# Editing an antibody Fv against the core-binding domain of Tlet_1492

The surface this antibody covers is a hydrophobic patch with a charged rim. It is formed by the target's N-terminus, the faces of two helices and a short acidic loop. The target is the core-binding domain of the tyrosine recombinase Tlet_1492 from Pseudothermotoga lettingae.

Target sequence: MERILQNFSDYLMHVRRLSDHTVVAYVGDVKQFLCFLIENDIELKDVSRLHIEEYIKKLSKQKTKLNSTSLARKISSLRSFFNYLQ

Starting Fv: VH: QVQLQQSGPRLVRPSQTLSLTCAISGDSDDDTVSIYSWIRQSPSRGLEWLGRTYGDPEIKDDYAVSVKSRITVNPDTSRNQFTLQLNSVTPEDTALYYCARSERSVFSRPFPFKYWGQGTLVTVSS VL: QSALTQPASVSGSPGQSITISCTGTSSEVGNLDRASWYQQHPDKAPKVLLYEVSKRPSGVSSRFSGSKSGNTASLTISGLQAEDQADYHCSSLVNPRIIVFGGGTKLTVL

The predicted pose of the binder on its target:
Amino acid sequence: MERILQNFSDYLMHVRRLSDHTVVAYVGDVKQFLCFLIENDIELKDVSRLHIEEYIKKLSKQKTKLNSTSLARKISSLRSFFNYLQ
Amino acid sequence: QVQLQQSGPRLVRPSQTLSLTCAISGDSDDDTVSIYSWIRQSPSRGLEWLGRTYGDPEIKDDYAVSVKSRITVNPDTSRNQFTLQLNSVTPEDTALYYCARSERSVFSRPFPFKYWGQGTLVTVSS
Amino acid sequence: QSALTQPASVSGSPGQSITISCTGTSSEVGNLDRASWYQQHPDKAPKVLLYEVSKRPSGVSSRFSGSKSGNTASLTISGLQAEDQADYHCSSLVNPRIIVFGGGTKLTVL
């Protein structure tokens, strides 16, 4: 897991040229998603729109409810990650 | 090579807590997620999976229903170890206890119980 | 009491093939896509033979093969040898988070 996250971090810093703060936030968001995949026995290649919807639904049920800005950032992080994987 | 070395007491009295430690040595692959399990074996029940941890607080630990109310598997990444804690033991908890390591990544399904410890025979008796 | 049922024992002669079954006993164990098999010699820890039904780790003889049909996974040992005499355990998932083992099968080589 660490290598894929480091490679994504390098992509965000050197190709996308995002700020350090944004890179840390995006990598953290993607790690959280990858942990969800592992916990639910889902391989990255098999991720579907339904899996992402389940993940967003799980985030909405947390004790500390995310505000709309934080949820929007998590969706942007995932979009960036899947674009990077292509 | 990954090696698992077990330690802990071999005799525990009823109602006490059974604690076992599994020390991990050898190289880790940066791309794999390690899954650490405890499994026990007795003549009457055969192999019985007890629970697992990923050593990552963002991934939920899982425990067998039969022991869920009494068990904790605790990672100690600073010491490269993980522990079994089984509370309120009875003679029915007498068994040969194994630690085991499974491996996976986000690109693959798990390789279950790829490495095993040597086993620790624990007797629960007055 | 196990959610996976194995025969208690099987036997065969050297050179023969034998098959050990592992059958899910509830709807929760009906998905055997993660079925795995372990060989255990006396006084030793189990050793993985197969995982994901039929995947064989490096160093495991091609004499060991696996399959599934419905809620039953099968381990087949071809060209039976004396050193194959051991206990054999199957394992699978329950509710993707819980792992169970079968009761085990003692293989005797006659």

Binder residues are marked VH or VL, and unmarked residues belong to the target. Numbering runs sequentially along each chain and follows no antibody scheme. All structures and binding effects here come from computation, not experiment.

In the starting model, VH V33, VH Y54, VH I59, VH R104 and VH V106 converge on I38. CDR-H1 lies along the target's N-terminus, CDR-H2 covers the helix from K31 to E39, and arginines from CDR-H3 and CDR-L1 meet the acidic loop at D41 and E43. Each step starts from the running best, and its edits are kept only if they bring a predicted gain.

1. VH R104H, in CDR-H3, is predicted to weaken binding. The arginine rests against I38 and forms a salt bridge with D41. Histidine is shorter and mostly uncharged, so it probably cannot fill both roles, although the variant is placed too uncertainly for its contacts to be read. The starting design remains the running best.

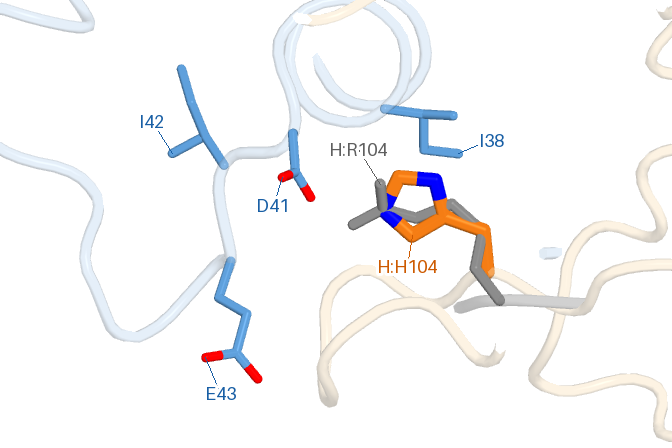
VH R104H near I38, D41, I42 and E43, with the old side chain gray, the new one orange and target residues blue. Dashes in these pictures mark polar contacts in a single prediction; some don't hold up in repeat predictions, and the text doesn't count them.

2. VH E58L, in CDR-H2, gives a predicted gain. The glutamate touches only C35, whereas leucine lies against both C35 and K31, a helical turn apart. A nonpolar side chain plausibly suits the cysteine and the lysine's hydrocarbon stem. Elsewhere, VL R97 gains packing against E39 and a hydrogen bond to its backbone. The edit is kept.

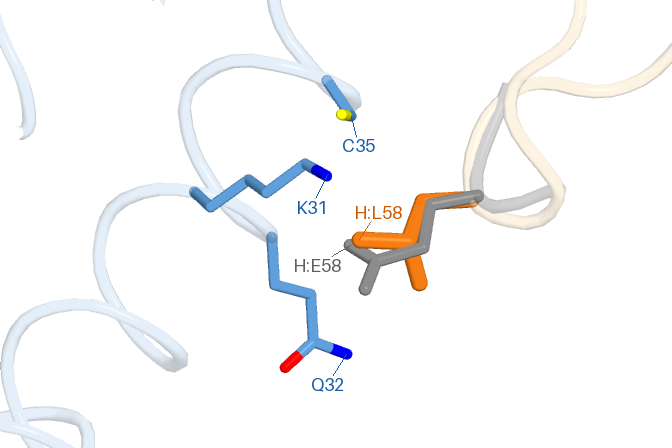
VH E58L beside K31, Q32 and C35.

3. With VH S34D in CDR-H1 and VH K60S in CDR-H2, predicted affinity decreases. VH position 34 has no lasting contact before or after. VH S60 retains the backbone hydrogen bond to E39 and adds another, and VH R104 gains packing against D41. However, VH I59 loses I38, and VL R97 loses its bond to the E39 backbone. This step cannot separate the two edits, and both are dropped.

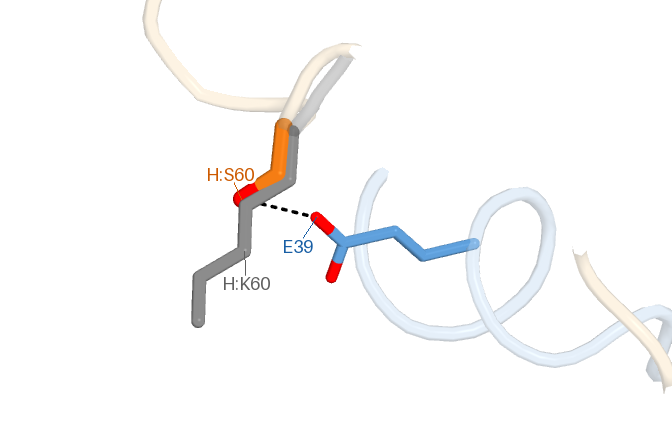
VH K60S beside E39.

4. VL R97Y, in CDR-L3, brings a predicted loss. The arginine engages E39 through packing, a salt bridge and a hydrogen bond to the backbone. Tyrosine instead touches and hydrogen-bonds to N40. These neutral contacts apparently do not make up for the charge pair, so the arginine stays.

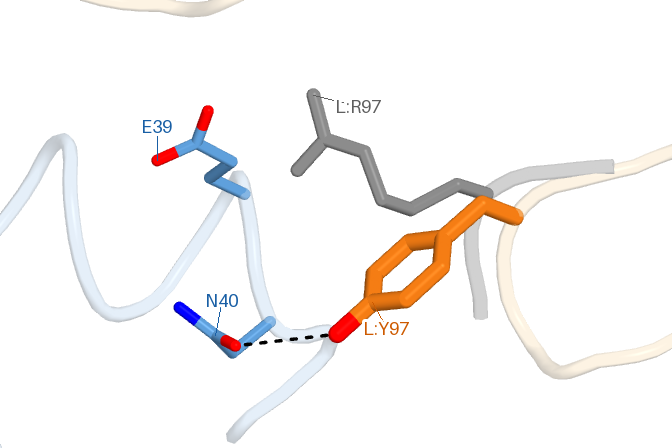
VL R97Y with E39 and N40.

5. After VH K60G, in CDR-H2, the modelled interface deteriorates. The backbone hydrogen bond to E39 survives, as it needs no side chain, but VL R97 loses its bond to the E39 backbone. Glycine may make the loop too flexible to support its surroundings. The lysine is retained.

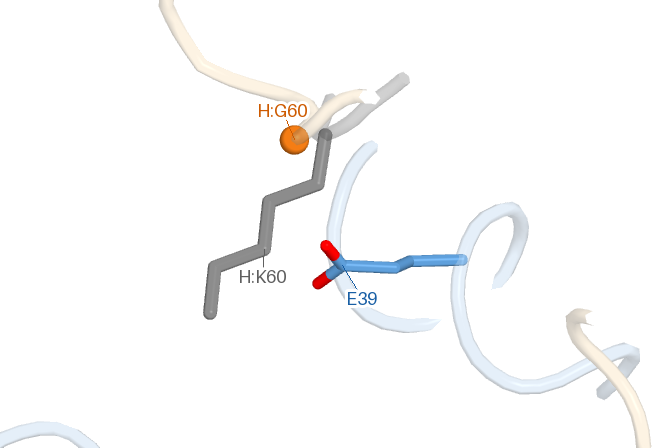
VH K60G beside E39.

6. Together, VH D30P in CDR-H1 and VH P110R in CDR-H3 are predicted to weaken binding. VH P30 extends the backbone hydrogen bonding from M1 and E2 to R3, packs against R3 and removes a negative charge near E2. VH position 110 only grazes D41 with either residue, while VL E52 now sits near the like-charged E43. The local changes at VH position 30 look favorable, which casts suspicion on VH P110R without proving it responsible. The pair is discarded.

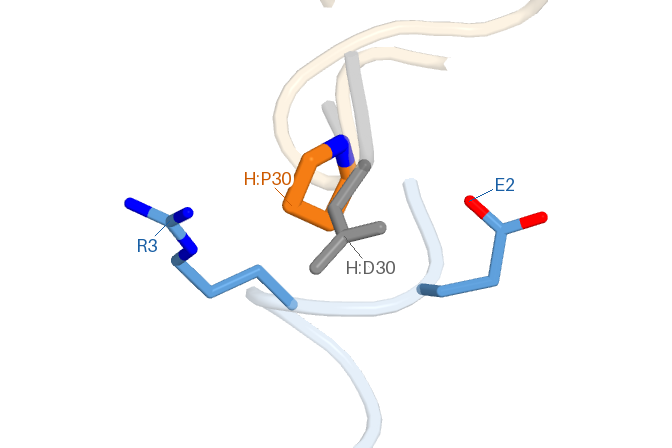
VH D30P with E2 and R3.

7. Predicted affinity decreases with VH L58H, in CDR-H2. Histidine keeps the contact with C35 but gives up K31, and VL R97 loses its packing and backbone hydrogen bond at E39. VL P96 picks up a contact with N40. The pattern largely reverses step 2 and supports keeping the nonpolar leucine.

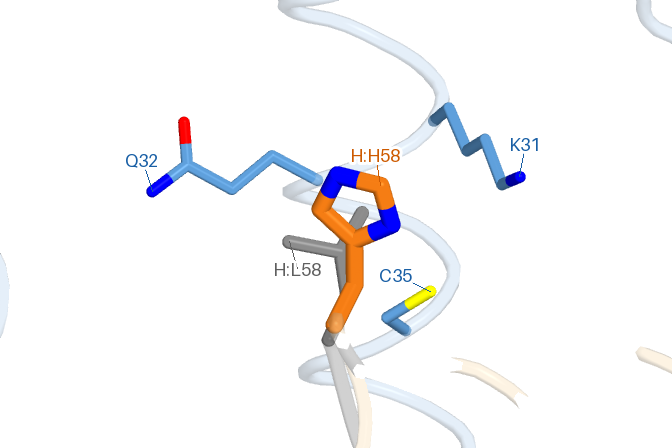
VH L58H beside K31, Q32 and C35.

8. Combining VH T32V in CDR-H1 with VH P110R in CDR-H3 gives a predicted loss. VH position 32 only brushes M1 either way, and VH R110 has no stable contact. VH R104 gains a hydrogen bond to the I42 backbone, but the bonds from VH D30 to the E2 backbone and from VL R97 to the E39 backbone disappear. Removing the proline may disturb CDR-H3, though neither edit is tested alone. Neither is kept.

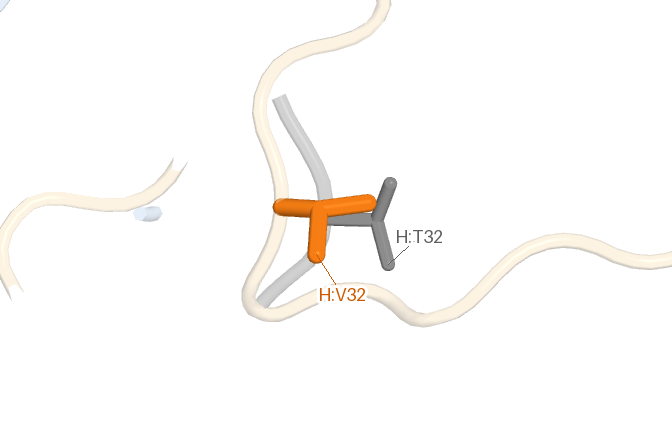
VH T32V, with no target residue close enough to draw.

9. VH D30P alone is predicted to strengthen binding. As in step 6, backbone hydrogen bonding extends to R3, the ring packs against that residue, and the charge repulsion with E2 is gone. Proline may also hold CDR-H1 in a suitable shape. The comparison points to VH P110R as the cause of the loss in step 6, showing how one edit can mask another's benefit. VH D30P joins the running best.

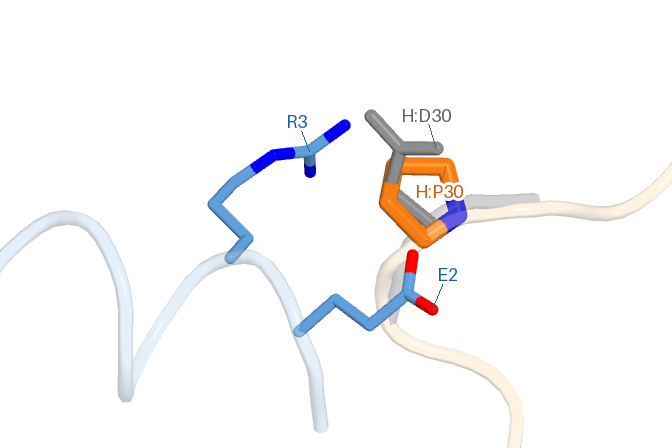
VH D30P with E2 and R3.

10. With VH V106I, in CDR-H3, the modelled interface deteriorates. Isoleucine preserves the packing against L34, I38 and L44 and the backbone bond to L44, and it also reaches L37. Meanwhile, VH P30 loses its backbone bond to E2. The extra bulk may shift how the Fv sits, so an added contact need not mean a better fit. Valine stays.

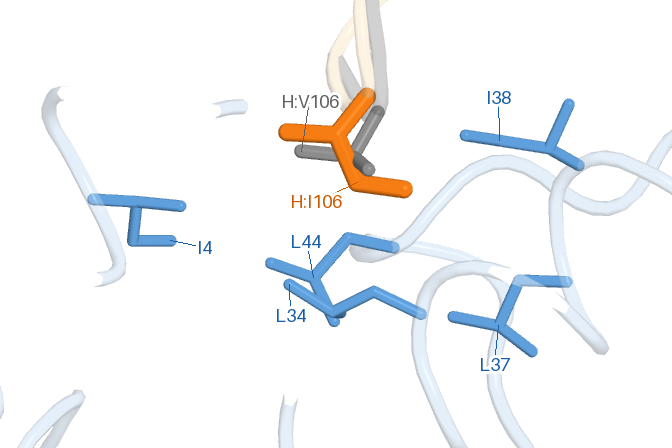
VH V106I among I4, L34, L37, I38 and L44.

11. VH D31M, in CDR-H1, produces a large predicted loss. The aspartate lies against R3, forms a salt bridge with it and bonds to M1 backbone to backbone. The methionine variant has no reliably modelled position on the target. Loss of the charge pair is the likely explanation, and the edit is rejected.

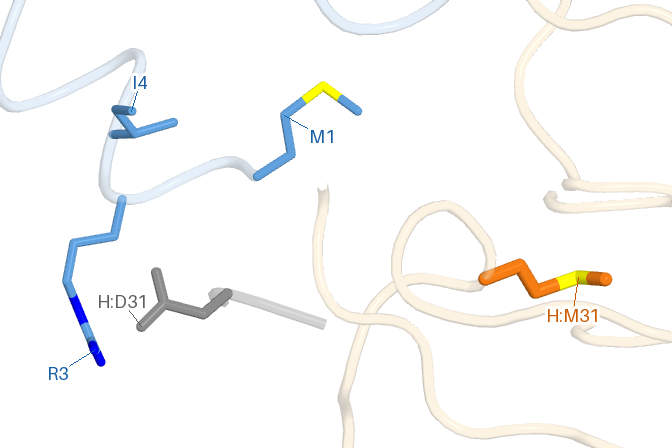
VH D31M laid onto the earlier design's pose, with M1, R3 and I4.

12. VH K60S alone leaves predicted affinity essentially unchanged. Serine keeps the backbone hydrogen bond to E39 and adds another, which perhaps only replaces a bond to water. This suggests that VH S34D contributed to the loss in step 3, although the running best has changed since then. The edit is not carried forward.

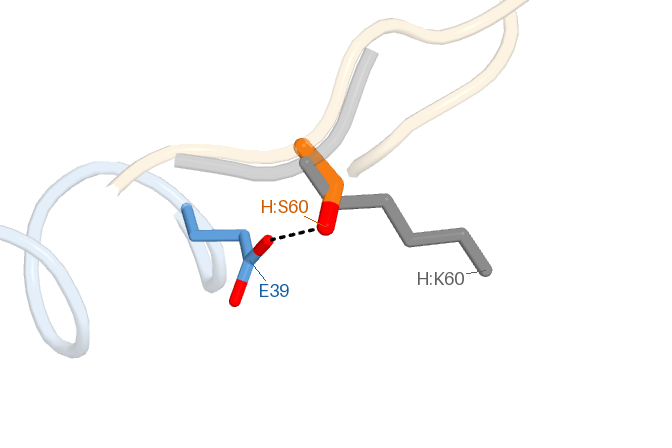
VH K60S beside E39.

13. VH L58V, in CDR-H2, is predicted to weaken binding. Valine touches C35 but no longer K31, and VL R97 loses its packing against E39. Hydrophobicity alone therefore seems insufficient. Of the residues tried here, only leucine spans K31 and C35, and it remains in place.

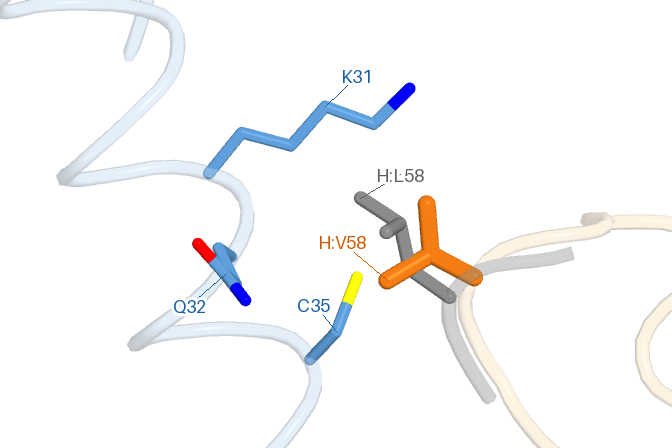
VH L58V beside K31, Q32 and C35.

14. With VH S108D, in CDR-H3, predicted affinity decreases sharply. Serine and aspartate both make only glancing contact with E43, so the contacts do not explain the drop. One possibility is repulsion between the new carboxylate and the acidic loop, which would not require close packing. Serine is retained.

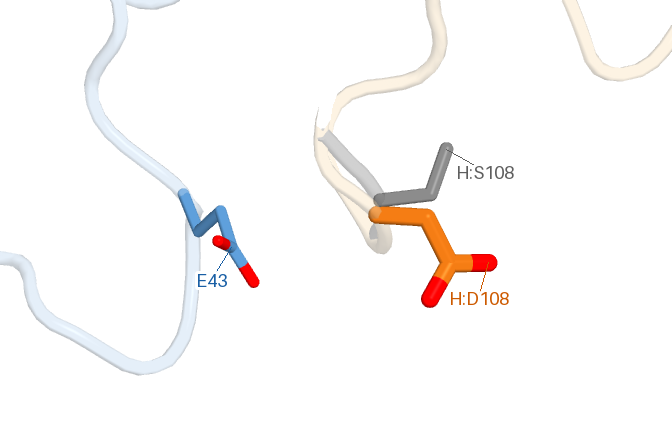
VH S108D near E43.

15. With VH S28Y in CDR-H1 and VH D56E in CDR-H2, the modelled interface improves. The serine has no lasting contact, whereas the longer tyrosine hydrogen-bonds to E2. Glutamate preserves the aspartate's salt bridge with K31 and, being a methylene longer, also lies against C35. Either edit or both could account for the gain, and both enter the running best.

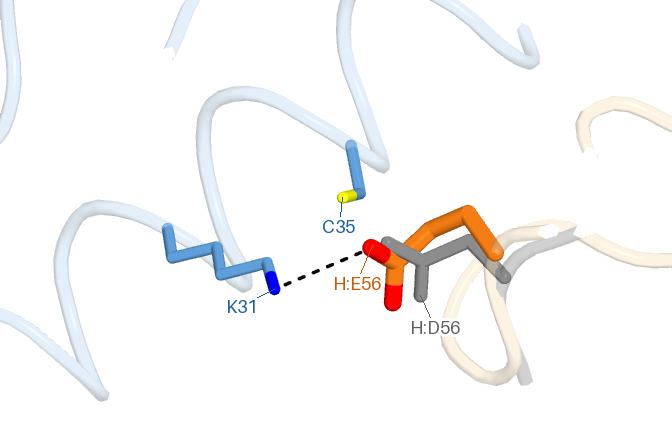
VH D56E with K31 and C35.

16. VL P57A, in CDR-L2, results in a predicted loss. Neither residue is in sustained contact with the target, so the interface offers no explanation. Proline may help maintain the local backbone shape, and it is left in place.

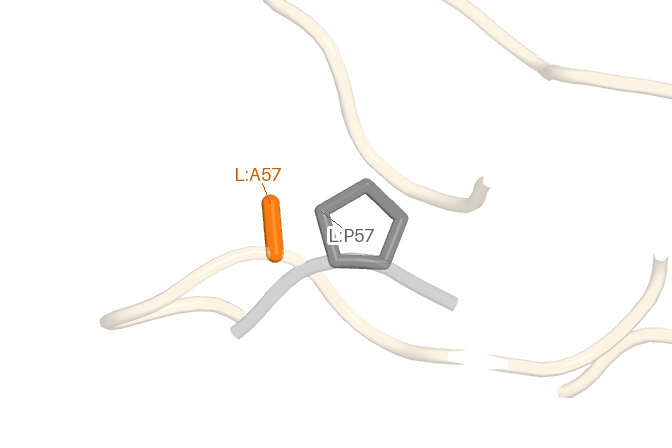
VL P57A, with no target residue close enough to draw.

The best design overall comes from step 15 and carries VH S28Y, VH D30P, VH D56E and VH E58L, with VL unchanged. It shows a large predicted gain over the start, though its interface is modelled with only moderate confidence.

Final Fv: VH: QVQLQQSGPRLVRPSQTLSLTCAISGDYDPDTVSIYSWIRQSPSRGLEWLGRTYGEPLIKDDYAVSVKSRITVNPDTSRNQFTLQLNSVTPEDTALYYCARSERSVFSRPFPFKYWGQGTLVTVSS VL: QSALTQPASVSGSPGQSITISCTGTSSEVGNLDRASWYQQHPDKAPKVLLYEVSKRPSGVSSRFSGSKSGNTASLTISGLQAEDQADYHCSSLVNPRIIVFGGGTKLTVL

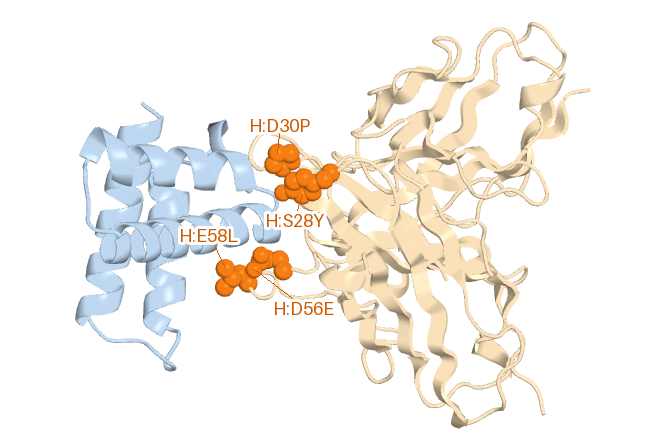
The final complex, with the target pale blue, the binder pale orange and the side chains that differ from the start as orange spheres.

For this target, the predictions favor a closely fitted nonpolar center. VH V33, VH Y54, VH I59 and VH V106 surround I38, while VH F107 covers I4 and L44. Size appears to matter: valine is preferred to isoleucine at VH position 106, and leucine best spans K31 and C35 from VH position 58.

Around the rim, the predictions favor complementary charges. Acidic VH D31 and VH E56 meet R3 and K31. The target's acidic stretch takes arginines, with VL R97 at E39, VH R104 and VL R34 at D41, and VH R109 at E43. Along the N-terminus, proline at VH position 30 supports backbone pairing, and VH Y28 reaches E2, although its benefit is seen only together with VH E56.

The models argue against removing the salt bridges, placing acidic residues at VH positions 30 or 108, and putting glycine at VH position 60. They also favor leaving VH P110 and VL P57 alone, even though these prolines make little or no contact with the target.